The target is an ADP ribosyltransferase domain-containing protein from an unclassified Methanimicrococcus, possibly a single domain of the full protein.

Target sequence: MIDEKELVGFNALNIDNSIRKSRADRDYVVYRGVKDIDWIENPNVGGTFTEDAFGSFSLDFNRALKYSDPEKPILFQLKLRKGMNALYLDKAENEILCPRKSTYIITKIESFKIENINKRVKIYSIEKI

Starting minibinder sequence: NEETFIEQSRKQLKIIKKMAKQNKKLMKRNVKALEEAGIAKRLIKALKRYLERMEADPDDMPTVFINGLDLLEEAIEVLEAQ

Co-folded model of the target and the binder:
Amino acid sequence: MIDEKELVGFNALNIDNSIRKSRADRDYVVYRGVKDIDWIENPNVGGTFTEDAFGSFSLDFNRALKYSDPEKPILFQLKLRKGMNALYLDKAENEILCPRKSTYIITKIESFKIENINKRVKIYSIEKI
Amino acid sequence: NEETFIEQSRKQLKIIKKMAKQNKKLMKRNVKALEEAGIAKRLIKALKRYLERMEADPDDMPTVFINGLDLLEEAIEVLEAQ
């Protein structure tokens, strides 16, 4: 009899394996809203971090923005290159799922004024390494 | 010719859907156990929302399964701590 916690772990591994059997057919730019970056040790250009969970990104900038702190919006912008492993989950959210334990490097940090929310959004451009 | 990203993803989501059906049963069981223990009210609400989404649209099952794994793990951990 499999322990329930072990079953959850097997499911995570199997999902990860499924992601690794699917590849982007061209370059995509995808976004992920985050509440803060306090969990990143070196949040500067050239800094790296590892996401232990599945990376959930969106092709839709505005949907990704909804997951950020509305008072201090922060987005990750990932260049998902042709051939990189990912799953396209659904059309409604335009959600792209990346494998667990992916390591990213910060390549650029920008601040933009977004007219429809009258706030500056801080964008961390990242690439998988 | 190569399969598109969408086509490759659909094949994998079909496989994941089979796992999601088993996970749905596990989610229901853990929600019931939390309710009977009278604990983790917010976690129960979150898990029920995911179950409702699965019931409403079976095509959502893979997405809900993937995004709900951490919540289910938390439910199991809370029950173990009893």

All structures and effects on binding here are computed, drawn from a model's assessment of each predicted interface and not from measurement.

The first design carries S9V. Ser9, in the binder's helix 1, lies against target Leu87 and Tyr88 and hydrogen bonds to Ser22 and the Tyr88 backbone. Predicted affinity falls sharply, and the model finds no reliable bound arrangement. Valine has no hydroxyl to make those bonds, and its branched side chain may crowd the site.

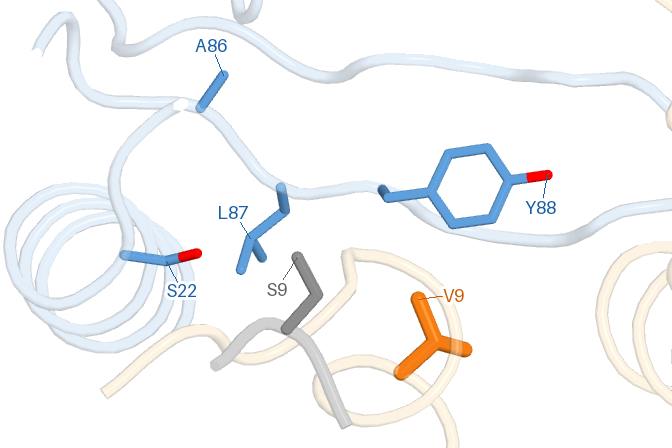
S9V overlaid on the parent's pose near target Ser22, Leu87 and Tyr88, with the old side chain gray, the new one orange and target residues blue. Here and below, any dashes link polar atoms that lie close in one sampled model; only those that persist from model to model count as bonds in the text.

M19L changes a helix 1 methionine that rests against target Asn14. The design is predicted to bind much worse than the parent, still the starting sequence, and its placement is uncertain. Leucine is also hydrophobic, but it is shorter and branched, so it may not reproduce the fit of the flexible methionine.

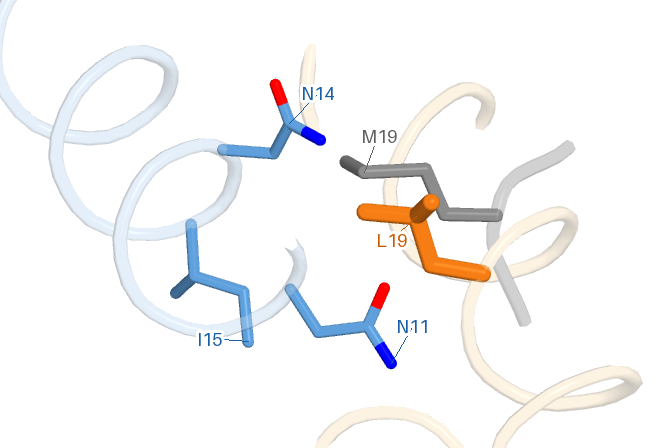
M19L with target Asn11, Asn14 and Ile15.

R53H lies in helix 2, where the binder's Arg53 makes no consistent contact with the target. The calculation strongly disfavors it. His53 makes no consistent contact either, so the interface does not explain the result.

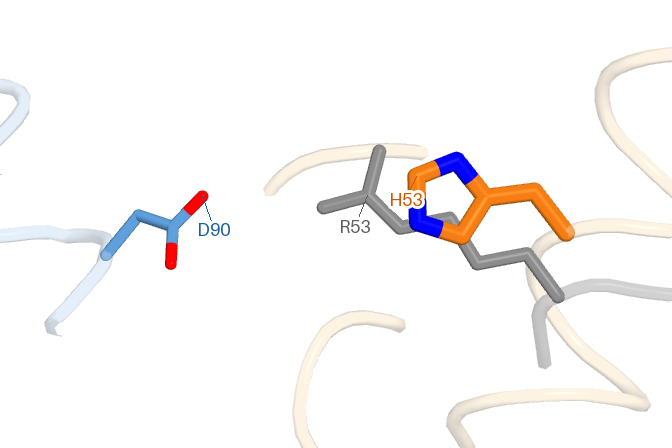
R53H with target Asp90.

S9N replaces the serine that bonds to target Ser22 and the Tyr88 backbone with another polar residue. This design comes out far behind in the prediction, with no dependable docking. Asparagine can form hydrogen bonds, but its amide probably needs more room and a different geometry than the serine hydroxyl.

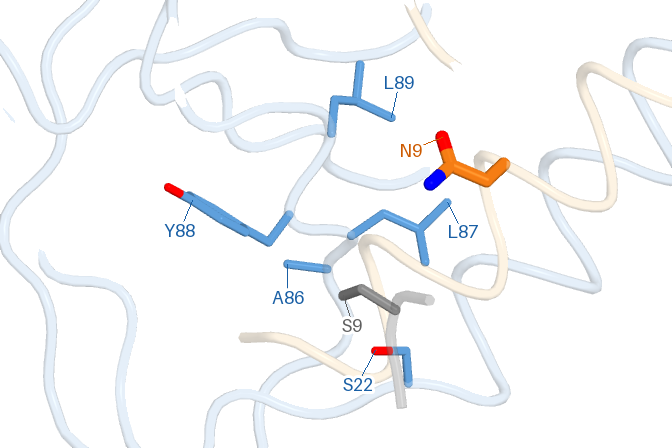
S9N overlaid on the parent's pose, with target Ser22, Leu87, Tyr88 and Leu89.

I6V removes a methyl group from Ile6, a helix 1 residue that leans on target Tyr88. The design is predicted to bind worse. Val6 still meets Tyr88, but presumably covers less of the aromatic side chain.

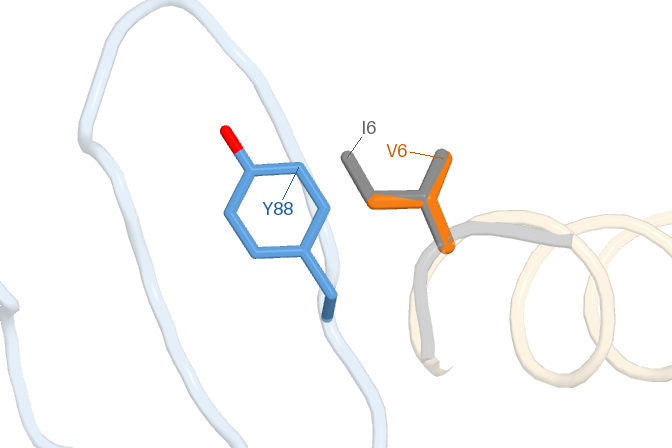
I6V with target Tyr88.

Q12N shortens Gln12, which reaches from helix 1 to hydrogen bond with target Ser18 and also touches Lys21 and Leu87. By the model, this design is much less likely to bind, and no trustworthy complex emerges. The amide is retained but sits one methylene closer to the backbone, perhaps too far from Ser18.

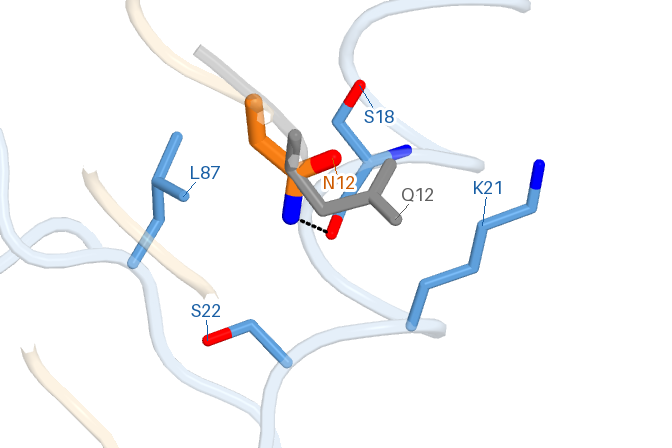
Q12N with target Ser18, Lys21, Ser22 and Leu87.

T63K is in helix 3, where the binder's Thr63 only grazes target Leu89 and Glu95. Predicted affinity rises, and this design becomes the parent. Lys63 lies along Leu89 and Asp90 and forms salt bridges with Asp90 and Glu95. Elsewhere, binder Leu13 gains contact with target Leu87, and binder Ile66 with target Leu89. Lysine likely suits the site because its aliphatic stem can cover the leucine while its positive tip reaches the acidic patch.

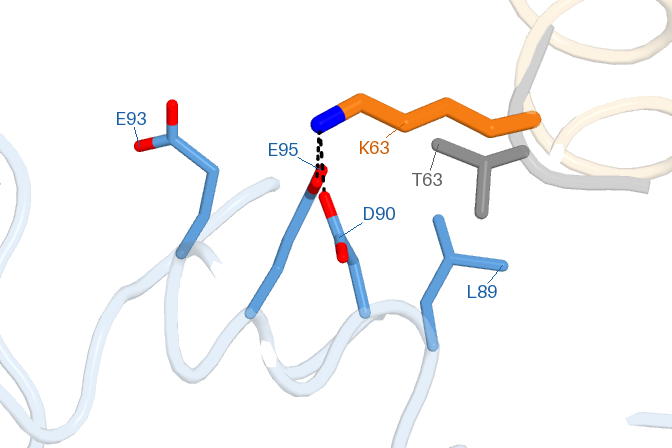
T63K with target Leu89, Asp90, Glu93 and Glu95.

N23Q, made on the new parent, lengthens a helix 1 asparagine that hydrogen bonds to target Asn11. It is heavily disfavored by the calculation. Gln23 keeps that bond, but binder Lys63 loses its contact and salt bridge with Asp90 while settling against Glu95, and binder Ile66 leaves Leu89. The longer side chain may hold its bond at the cost of shifting the binder on the target.

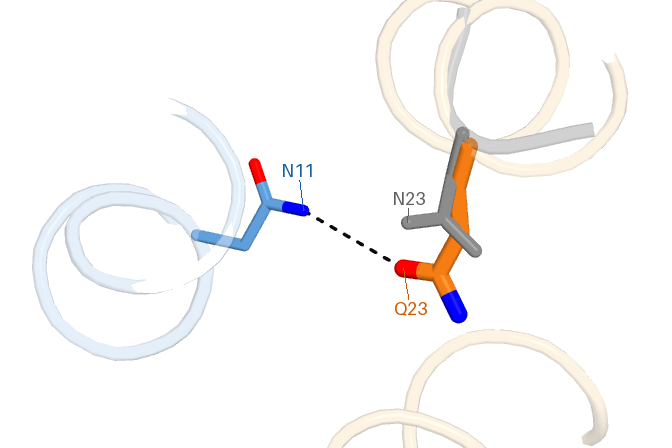
N23Q with target Asn11.

S9Q puts a long amide in place of the binder hydroxyl that links target Ser22 and the Tyr88 backbone. The design is predicted to bind far worse, and the model cannot place it with confidence. Valine, asparagine and glutamine differ in polarity, but all are larger than serine, which suggests a tight site suited to a small hydroxyl.

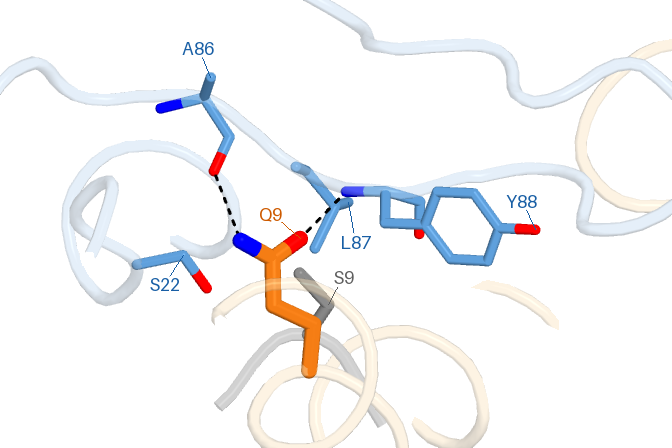
S9Q with target Ser22, Ala86, Leu87 and Tyr88.

F5H alters a residue near the start of helix 1. Phe5 nestles among target Arg23, Ala24, Asp25, Tyr28, Ala86, Leu87, Tyr88 and Ile96, and its backbone hydrogen bonds to Asp25. Predicted affinity drops steeply, leaving no well-defined binding mode. Histidine's smaller, more polar ring is probably a poor filling for this largely hydrophobic pocket.

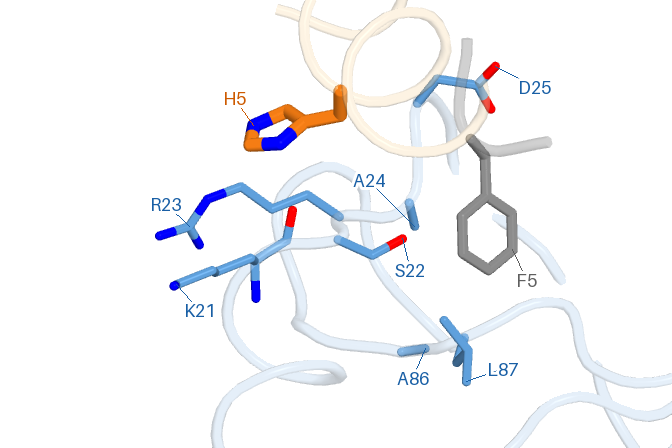
F5H overlaid on the parent's pose, with target Arg23, Ala24, Asp25, Ala86 and Leu87.

M19K exchanges the binder methionine beside target Asn14 for a charged residue of similar length. The design comes out well behind the parent in the prediction. Lys19 only brushes Asn14, and the binder's Leu13, Lys63 and Ile66 lose their packing with target Leu87, Asp90 and Leu89, respectively. Together with M19L, this suggests that the position needs a side chain that is both unbranched and nonpolar.

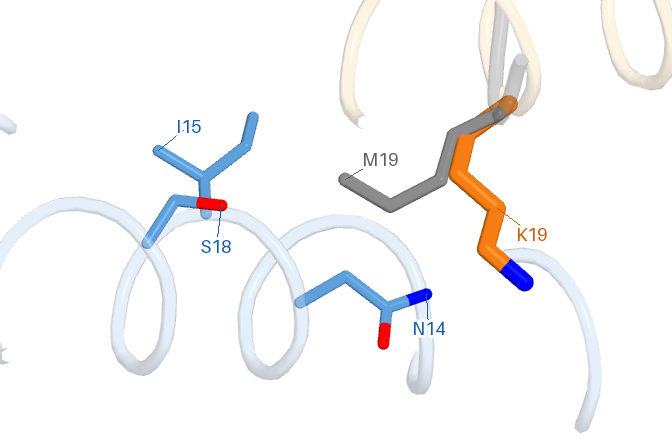
M19K with target Asn14, Ile15 and Ser18.

L13Y introduces an aromatic ring in helix 1, where Leu13 contacts the target's strand residues Leu87 and Leu89. The model rates it much less likely to bind and gives no credible pose. Tyrosine may be too bulky for this meeting of leucines, and its hydroxyl could be buried without a partner.

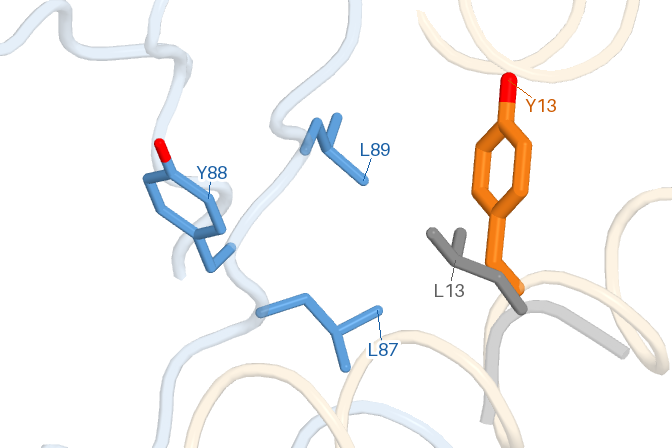
L13Y with target Leu87, Tyr88 and Leu89.

L69R changes a helix 3 leucine that sits against Asn11, Ala12 and Ile15 on a target helix. The calculation disfavors it by a wide margin, and the docking becomes unreliable. Arginine likely forces a long, charged group onto a mostly nonpolar surface.

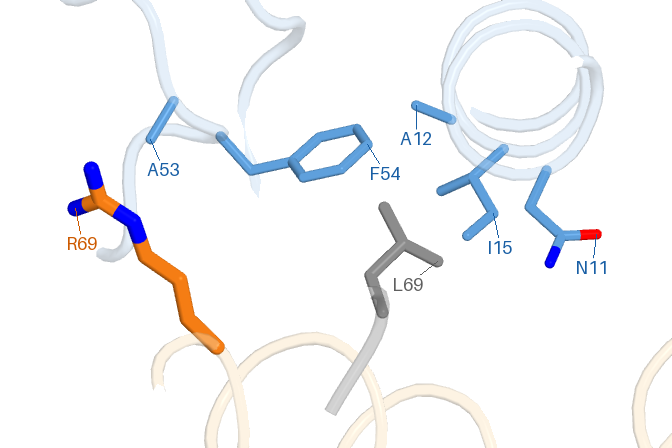
L69R overlaid on the parent's pose, with target Asn11, Ala12, Ile15 and Phe54.

F65M lies one turn earlier in helix 3, where Phe65 covers target Asn11 and Ile15. The design is predicted to bind considerably worse, with no settled position on the target. Methionine is still hydrophobic, so the broad, rigid ring may be what counts, either against the target or in supporting the binder's own fold.

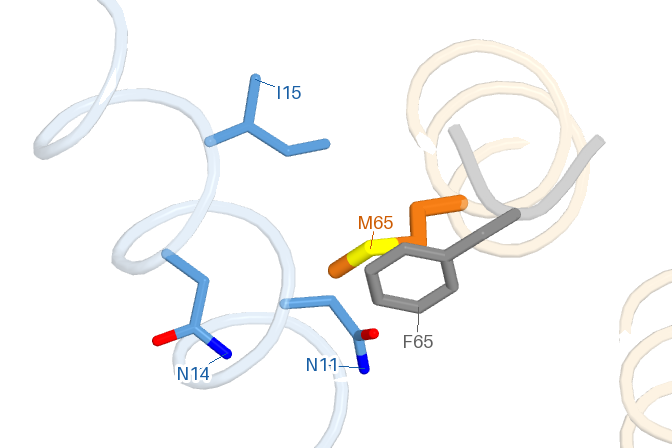
F65M with target Asn11, Asn14 and Ile15.

K63F swaps the binder lysine that contacts target Leu89 and pairs with Asp90 and Glu95 for an aromatic residue. Predicted affinity falls a long way. Phe63 touches Leu89 and Ala92, and binder Asn30 picks up a hydrogen bond to target Glu4, but the salt bridges at position 63 are gone. Since both threonine and phenylalanine trail lysine, positive charge appears to matter more here than hydrophobic coverage.

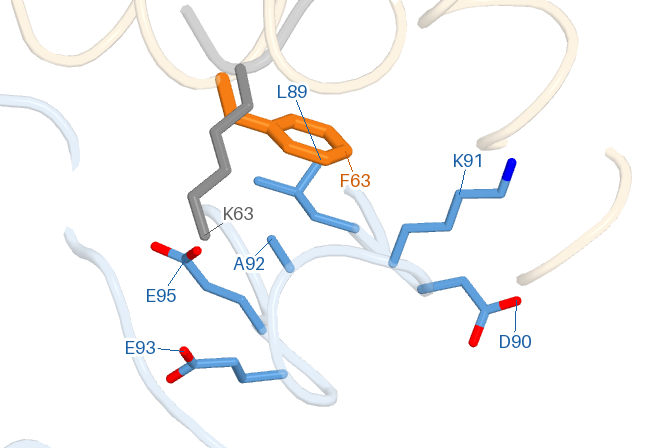
K63F with target Leu89, Asp90, Ala92 and Glu95.

N23F places a ring where the binder's Asn23 hydrogen bonds to target Asn11. This design comes out behind in the prediction. Phe23 makes only glancing contact with Asn11. Binder Asn30 gains a hydrogen bond to Glu4, while binder Leu13, Lys63 and Ile66 lose packing with target Leu87, Asp90 and Leu89. The missing bond to Asn11 cannot be the whole explanation, because glutamine keeps it and suffers a larger predicted loss. Asparagine's compact shape probably matters too.

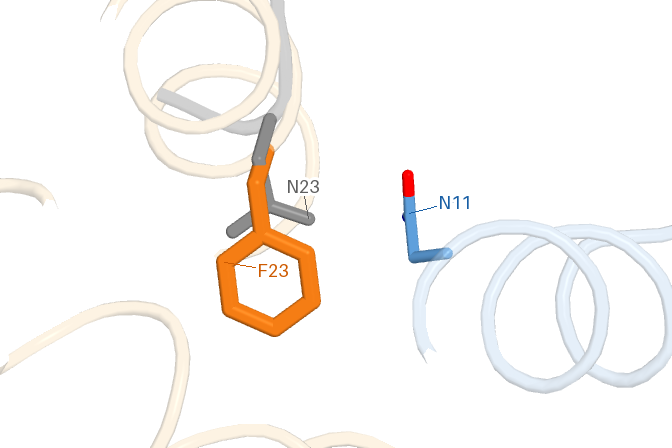
N23F with target Asn11.

Q22F changes a helix 1 glutamine that scarcely reaches target Leu7. The design is predicted to bind better than the parent, and the substitution is kept. Phe22 rests against Leu7, and binder Ile66 trades its contact with target Leu89 for one with Phe54. The likely gain is a hydrophobic ring covering a leucine that the polar glutamine left largely unused.

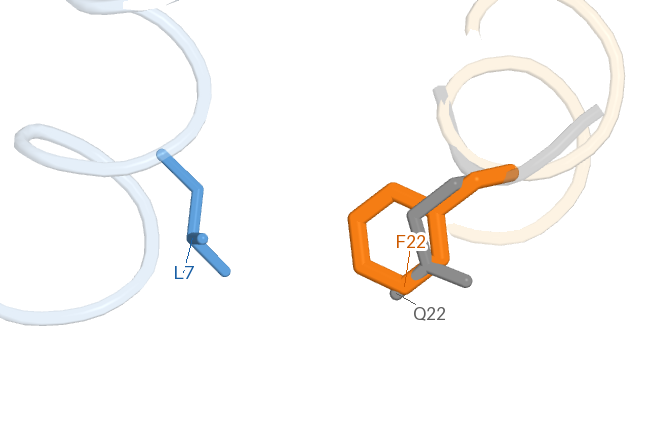
Q22F with target Leu7.

The best design overall combines T63K and Q22F. It is predicted to bind far better than the starting sequence, and its modelled interface is confident.

Final sequence: NEETFIEQSRKQLKIIKKMAKFNKKLMKRNVKALEEAGIAKRLIKALKRYLERMEADPDDMPKVFINGLDLLEEAIEVLEAQ

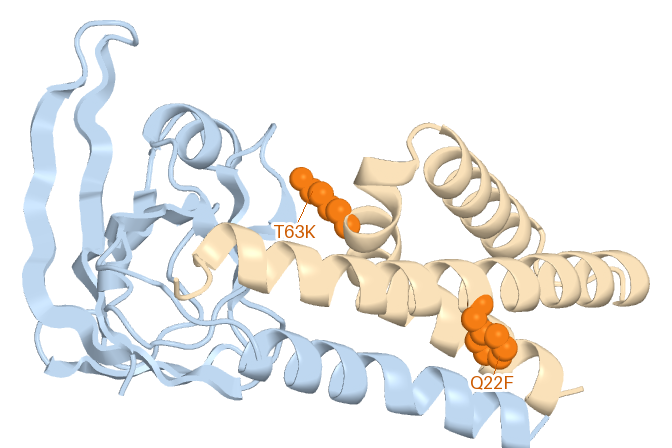
The final complex, with the target pale blue, the binder pale orange and the substituted side chains Phe22 and Lys63 as orange spheres.

The predictions favor a binder that meets this target with helices 1 and 3 and matches it closely in shape. On helix 1, they favor phenylalanine at position 5 for the pocket around target Tyr28, Leu87 and Ile96, isoleucine at 6 against Tyr88, and leucine at 13 against Leu87 and Leu89. Farther along, a flexible, nonpolar methionine at 19 suits target Asn14, and a hydrophobic ring at 22 suits Leu7. The polar positions appear to need exact lengths: a small serine at 9 for target Ser22 and the Tyr88 backbone, glutamine at 12 for Ser18, and asparagine at 23 for Asn11.

On helix 3, the predictions favor Phe65 and Leu69 over the target surface around Ile15, and a long, positive side chain at 63 for target Asp90 and Glu95. They also favor keeping Arg53 in helix 2, for reasons the contacts do not reveal.

The changes to avoid, by the model, are added bulk at 9, 13 or 23, smaller side chains at 5, 6, 12 or 65, charge at 19 or 69, and loss of charge at 63. Even conservative swaps at established contacts are disfavored. Both predicted gains come from positions that only skim the target, given a side chain that reaches the neighboring surface and complements its chemistry.